# Nanobody designs against a DUF3568 family protein from Methylobacillus sp. MM3

Target sequence: MPLGVTALGVGGSTAVSHTLNGITYRTFTASSGKVKHAALAALNRMEIKIVSTTKQDKTEILNATASGRTIQVQLEPLTSNTTRMRVTATNGGLIYDSATATEIILQTERMMEGSA

Starting nanobody (numbered sequentially along the chain): QVQLQESGGGLVQPGGSLRLSCAASGFTTDNYIMGWFRQAPGKEREFVAASDPALGTTNYADSVKGRFTISTDNAKNTVYLQMNSLNSGDTAVYYCAAREYYTRGGLTIPLPVYWGQGTQVTVSS

A model of the two together, with the target as the first chain:
Amino acid sequence: MPLGVTALGVGGSTAVSHTLNGITYRTFTASSGKVKHAALAALNRMEIKIVSTTKQDKTEILNATASGRTIQVQLEPLTSNTTRMRVTATNGGLIYDSATATEIILQTERMMEGSA
Amino acid sequence: QVQLQESGGGLVQPGGSLRLSCAASGFTTDNYIMGWFRQAPGKEREFVAASDPALGTTNYADSVKGRFTISTDNAKNTVYLQMNSLNSGDTAVYYCAAREYYTRGGLTIPLPVYWGQGTQVTVSS
């Protein structure tokens, strides 16, 4: 997944270094439907607007935007009770913002803890 | 190898305008994003604007919305940044950036980012 280059999307290089920086993931012990519900609540709380949702095979993809950020959330069911959440946030599709991606995952975790 | 050639930087008075250009060569796909970042002395490089012509989208930093306009000439793989109503806060080295991508299984797969060498924009007081 990571390219094994400078981890923080640092500019000033003439070569490839930033492609997968900012991809953040977390595996939840919960169904994909439950994680999706929490992720939508987290995005709403963060004032991140959903633009579209798609589904490829069993993976659900949420496309969203906020203040110059392009955001994608992937929810991949690994088992009926295990879901991998991957988040990317980029500046204009060019540079990854790993801090925003991490916050989205943390807020999703908070929404999971607050529900039963 | 993707190569980026920037031009159009210079000295301008407050309230003035400049137009930056960046021509790209070496793309291997028809799907790419081009844009601009800037870096003032002692500050981190910050996003300015980007365009994805295949999707027809543009994005701007809040600090430049309404004053800067990004546009593209896809036949020449060239992006432009029209900068109007310039002020001292716009003084920086402006870097062109480009990235290709492709789609597999509904997912967008980004390729590496390439950078230009930068062009200085100075807004004199």
């Amino acid at each position: 997944m990571p390219l094994g280059v400078t981890a923080l999307g640092v500019g000033g290089s003439t070569a490839v270094s930033h492609t997968l920086n900012g991809i953040t993931y977390r595996t939840f012990t919960a169904s994909s439907g439950k994680v999706k519900h929490a992720a939508l609540a987290a995005l709403n709380r963060m004032e991140i607007k959903i633009v579209s949702t798609t589904k490829q095979d069993k993976t659900e993809i949420l496309n969203a935007t906020a203040s110059g950020r392009t955001i994608q959330v992937q929810l991949e069911p690994l088992t009926s009770n295990t879901t991998r959440m991957r988040v990317t946030a980029t500046n204009g599709g060019l540079i990854y913002d790993s801090a925003t991606a991490t916050e989205i995952i943390l807020q999703t975790e908070r929404m999971m803890e607050g529900s039963a | 190898q993707v190569q980026l050639q920037e031009s159009g930087g210079g000295l301008v008075q407050p309230g003035g305008s400049l137009r930056l250009s960046c021509a790209a060569s070496g793309f291997t796909t028809d799907n790419y994003i081009m844009g601009w970042f800037r870096q003032a002395p002692g500050k981190e490089r910050e996003f300015v604007a980007a365009s994805d012509p295949a999707l027809g989208t543009t994005n701007y930093a809040d600090s430049v919305k309404g004053r800067f306009t990004i546009s593209t000439d896809n036949a020449k793989n060239t992006v432009y940044l029209q900068m109007n109503s310039l002020n001292s806060g716009d003084t920086a080295v402006y870097y062109c950036a480009a990235r290709e991508y492709y789609t597999r299984g509904g997912l967008t797969i980004p390729l590496p980012v390439y950078w230009g060498q930068g062009t200085q924009v100075t807004v004199s007081s």

Every structure and binding outcome described here was computed, not measured.

## 1. G35->R

G35->R, in the binder's CDR1, was a predicted loss for binding. Neither the starting nanobody nor this design could be placed reliably on the target, so no contact explained the difference. Arginine adds considerable bulk and a positive charge where glycine has no side chain, and the position may tolerate that poorly. The starting sequence was retained.

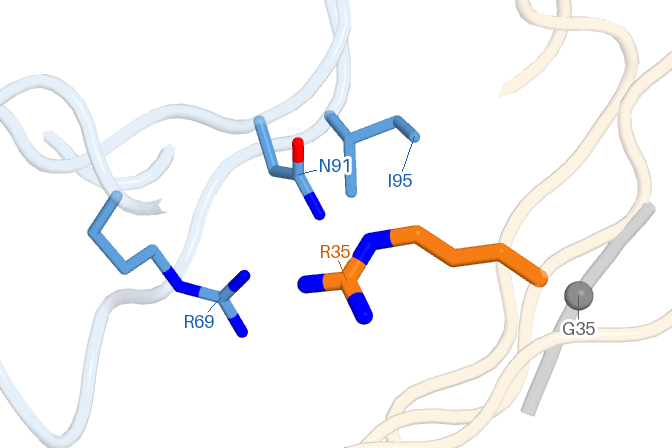
G35->R near target R69, N91 and I95, with the old binder laid onto the new pose, the old residue in gray, the new one in orange and target residues in blue. Each close-up shows one of several predicted models, with close polar atoms joined by dashes; the text counts only contacts that most of the models share.

## 2. R99->E/P110->S/Y114->Q

With R99->E/P110->S/Y114->Q in CDR3, affinity for the target was expected to decrease. Together these replacements reversed a charge, freed a backbone that proline had constrained and removed an aromatic ring. The binding pose remained uncertain, and the loss could not be assigned to any one of them. None was kept.

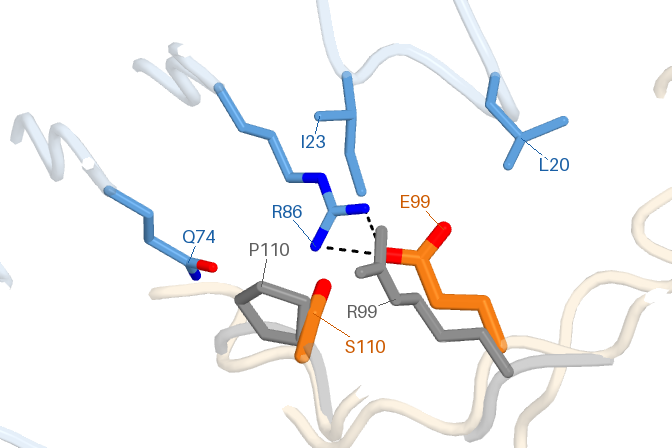
R99->E/P110->S with target L20, I23, Q74 and R86, the old binder superimposed on the new pose.

## 3. P112->Y

P112->Y in CDR3 likely made a poorer binder than the best design so far, which was still the starting nanobody. Tyrosine offers a broad surface for packing, but the model found no dependable way to dock the design. Losing proline's rigidity may have mattered, although there were no contacts to confirm it. Binder P112 stayed.

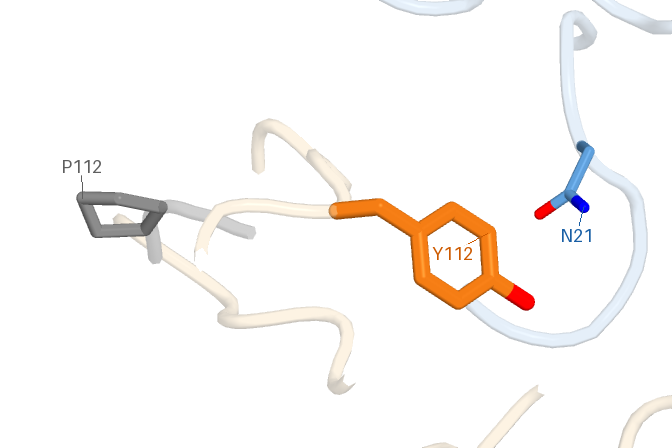
P112->Y near target N21, with the old binder overlaid on the new pose.

## 4. N59->K/G105->Y

With N59->K/G105->Y adopted, the target was predicted to be held more weakly. The pair put a long, positively charged side chain in CDR2 and an aromatic ring in place of a flexible CDR3 glycine. With the complex still unresolved, neither replacement could be linked to a particular interaction, and both were dropped.

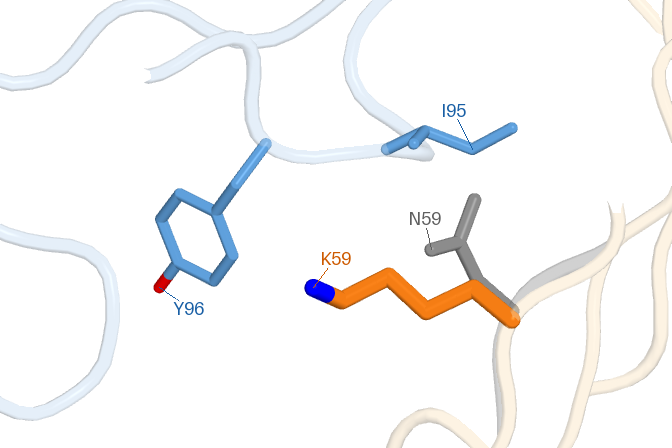
N59->K with target I95 and Y96, the old binder laid onto the new pose.

## 5. G35->D

The modeled complex suggested that G35->D loosened binding relative to the starting nanobody. Once more, no trustworthy pose emerged. Since both a long positive side chain and a short negative one had fared worse than glycine, the sign of the charge seemed unlikely to be the issue. Binder position 35 may have little room, or may disfavor charge altogether, and it remained glycine.

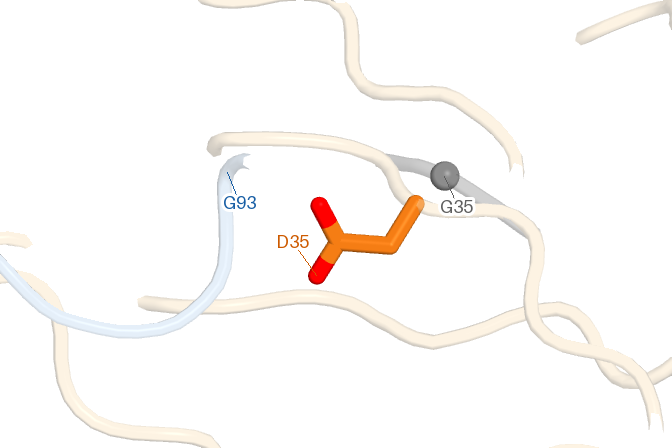
G35->D near target G93, with the old binder superimposed on the new pose.

## 6. A50->P

A50->P, at the start of CDR2, was computed to be a loss for binding. The docking was too uncertain to show why. Proline lacks a backbone NH and often disrupts a strand, so it may have disturbed the nanobody's own structure. The alanine was kept.

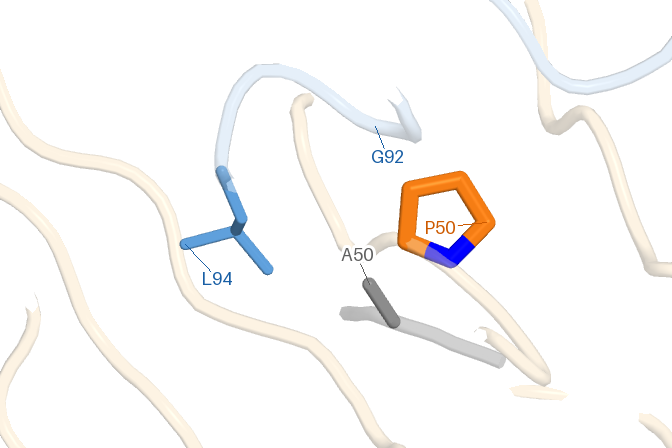
A50->P with target G92 and L94.

## 7. P110->K

With P110->K in CDR3, affinity for the target was expected to increase. The nanobody now had a credible pose, in which its K110 lay against G93 in a target loop. Glycine leaves the backbone exposed, and lysine's long, flexible side chain could plausibly settle against it. Removing the proline may also have let CDR3 rearrange. This became the best design so far.

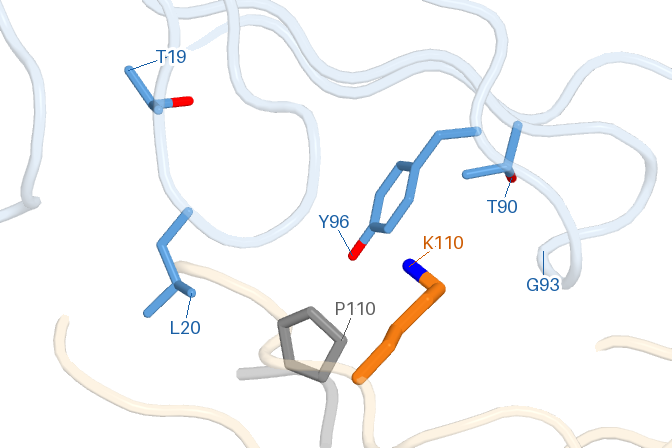
P110->K with target T19, L20, T90, G93 and Y96.

## 8. Y32->I/T57->I/L107->I

Y32->I/T57->I/L107->I, one replacement in each CDR, likely gave a poorer binder than the best design so far. Beforehand, binder Y32 had made no consistent contact, T57 had grazed target V51 and T65, and L107 had rested on target I23 and Q74. Afterwards, the pose was no longer reliable.

A residue away from the interface can still support a loop's shape, so even the change at position 32 could not be excluded as the cause. All three replacements were discarded.

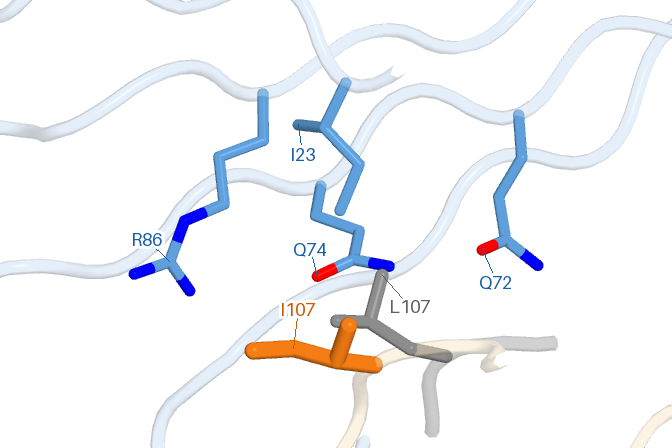
L107->I with target I23, Q72, Q74 and R86.

## 9. N59->I/K110->L

With N59->I/K110->L adopted, the target was predicted to be held more tightly. In CDR2, binder N59 had contacted target G68 and G92 and formed a hydrogen bond with T70. Isoleucine gave up that bond, kept both glycine contacts and reached target T65. In CDR3, the residue at position 110 shifted from target G93 to Y96, whose aromatic ring is a natural partner for leucine.

Hydrogen bonds also appeared between binder D62 and target S67, and between the backbone of binder T108 and target Q72. The gain may therefore have reflected better seating of the whole nanobody as well as local hydrophobic packing. Both replacements were carried forward, with their separate contributions unknown.

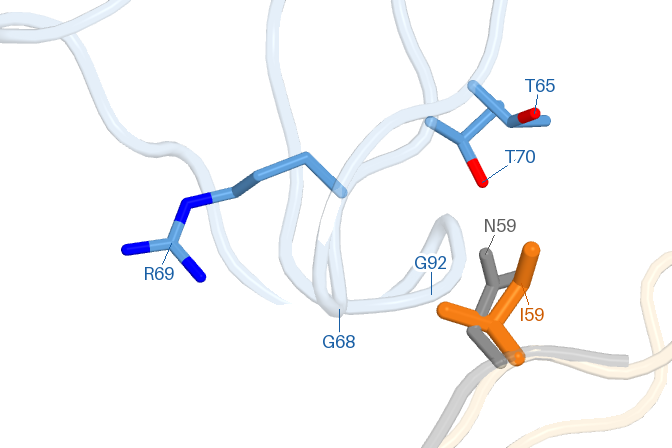
N59->I with target T65, G68, R69, T70 and G92.

## 10. L55->F/L107->I

The model suggested that L55->F/L107->I greatly loosened binding relative to the best design so far. Binder L55, in CDR2, had sat against target N63 and T70, while L107, in CDR3, had only brushed target I61, Q72, Q74 and R86. With both replaced, the nanobody could no longer be docked with any certainty.

Both replacements preserved hydrophobic character, and the earlier contacts did not explain so large a loss. The result applied to this pair in this sequence background, and the two leucines stayed.

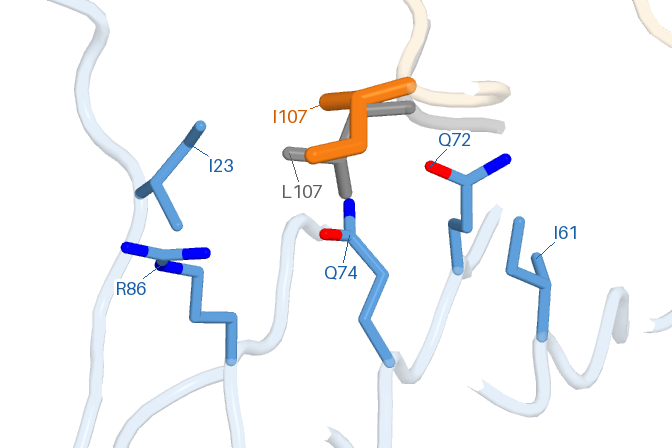
L107->I with target I23, I61, Q72, Q74 and R86.

## 11. L110->R

L110->R was a predicted gain for binding. Binder L110 had contacted target Y96 alone. Arginine kept that contact, added target T90 and G93, and formed a hydrogen bond with the G93 backbone.

Arginine seemed to combine what lysine and leucine had each offered here. Its long side chain could lie along the tyrosine, while its guanidinium group could donate a hydrogen bond to the exposed loop backbone. As the only replacement in this design, it could be credited with the improvement, and it was retained.

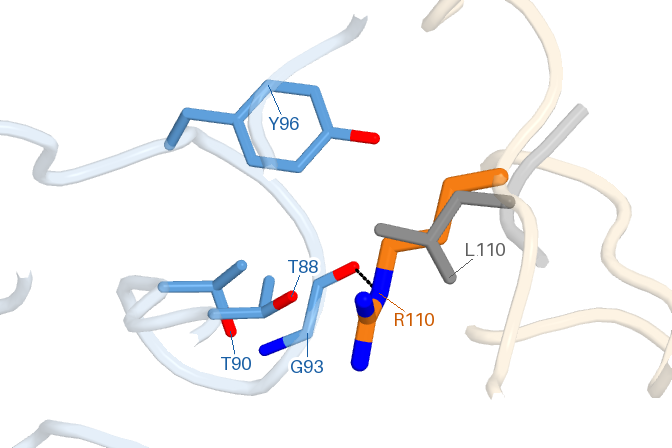
L110->R with target T88, T90, G93 and Y96.

## 12. T108->I/L111->G

With T108->I/L111->G in CDR3, affinity was expected to increase. Binder T108 had formed hydrogen bonds with target Q72 through both its backbone and its side chain, whereas I108 made only glancing contact with it. Position 111 had no lasting contact with the target before or after. Elsewhere, the backbone of binder G106 gained a hydrogen bond to target Q72, and binder I59 lost contact with target T65.

These contacts did not readily account for the gain. One possibility was that glycine's flexibility let CDR3 settle differently along the target strand. Both replacements were kept.

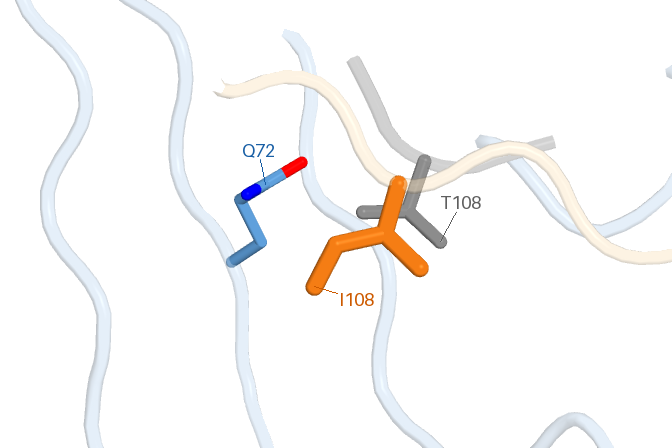
T108->I beside target Q72.

## 13. R104->Y/L107->I

R104->Y/L107->I in CDR3 likely gave a better binder than the best design so far. Binder R104 had not engaged the target consistently, but tyrosine lay against target Q56. At position 107, isoleucine preserved leucine's contact with target Q74 and added I61, a hydrophobic partner.

Broader coverage of these target strands was a plausible source of the gain, and both replacements were carried forward. L107->I had also been part of designs 8 and 10, which lost. Its value may have depended on the surrounding loop, or the accompanying replacements may have decided each outcome.

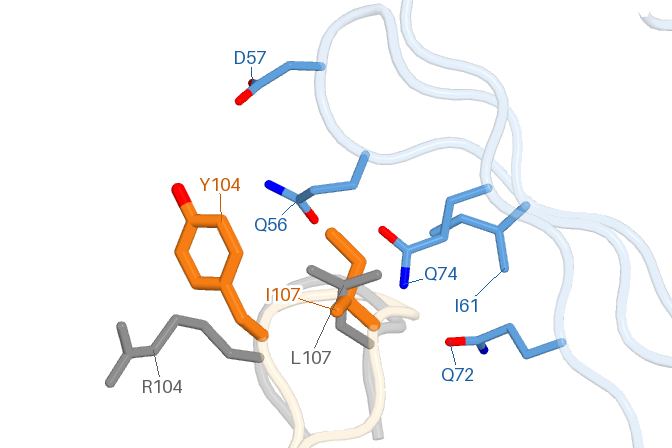
R104->Y/L107->I with target Q56, D57, I61, Q72 and Q74.

## 14. G35->E/I107->F

With G35->E/I107->F adopted, the target was predicted to be held far more weakly. Binder G35 had been in faint contact with target L94, and I107 had fitted against target I61 and Q74. The new design had no dependable pose.

Glutamate may have forced a charge next to the hydrophobic L94, consistent with the earlier losses for charged residues at position 35. Phenylalanine may also have been too bulky at position 107. The two effects could not be separated, and neither replacement was kept.

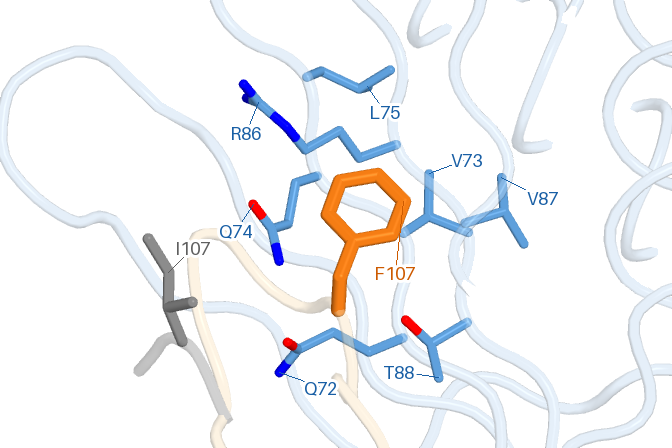
I107->F with target Q72, Q74, R86 and T88, the variant laid onto the earlier design's pose.

## 15. L55->F/A97->V/Y104->V

The modeled complex suggested that L55->F/A97->V/Y104->V tightened binding relative to the best design so far. In CDR2, binder F55 kept leucine's contacts with target N63 and T70 and extended to I71. At the base of CDR3, binder A97 had just reached target L94, and the larger valine made firm contact with it. Binder V104 retained only a light touch on target Q56.

Fuller hydrophobic packing at positions 55 and 97 may have outweighed the reduced contact at 104, although none was tested alone. L55->F had also appeared in the large loss of design 10, so its effect may have depended on context. All three replacements were retained.

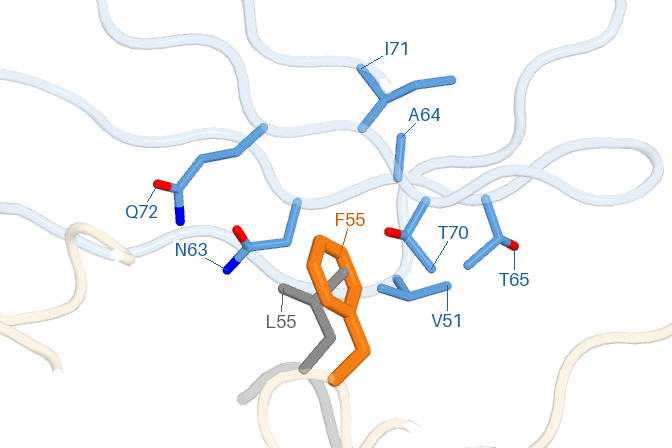
L55->F with target V51, N63, T65, T70 and I71.

## The best design overall

Design 15 was the best, with a confidently modeled interface and far better predicted binding than the starting nanobody. Relative to the start, it carried L55->F/N59->I/A97->V/R104->V/L107->I/T108->I/P110->R/L111->G.

Final sequence: QVQLQESGGGLVQPGGSLRLSCAASGFTTDNYIMGWFRQAPGKEREFVAASDPAFGTTIYADSVKGRFTISTDNAKNTVYLQMNSLNSGDTAVYYCVAREYYTVGGIIIRGPVYWGQGTQVTVSS

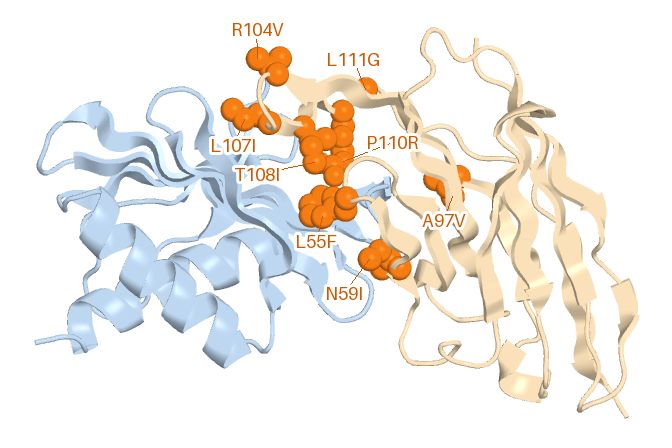
The whole final complex, with the target in pale blue, the binder in pale orange and the side chains that differ from the start as orange spheres.

## What the predictions favored for this target

The predictions favored a largely hydrophobic surface around target N91 to Y96. Binder I33, F37, V97 and R99 surrounded target L94, while binder F37, V113 and W115 covered target I95. Two arginines combined packing on target Y96 with hydrogen bonds to the target backbone, binder R99 bonding to L94 and R110 to G93. Position 110 gave the clearest evidence for a long side chain able to do both jobs.

At the target's loop glycines, G68 and G92, the preferred design used nonpolar side chains: binder F47 and I59 met both, and A50 met G92. Binder Y60 formed a backbone-to-backbone hydrogen bond with target G68, and binder D62 formed a hydrogen bond with target S67.

Along the target strands, the models favored an aromatic residue at binder position 55, against target N63, T70 and I71, and a branched aliphatic one at 107, against target Q56, I61 and Q74. The backbones of binder G106 and I108 both formed hydrogen bonds with target Q72 in the final complex, which suggested that the shape of CDR3 mattered alongside its side chains.

The predictions argued against charged residues at binder position 35, proline at 50 and tyrosine at 112. Glutamate at 99 and phenylalanine at 107 also warranted caution, though each was tried only in combination. Because L55->F and L107->I appeared in both losing and winning designs, a loss for a group of replacements was weak grounds for ruling out any one of them.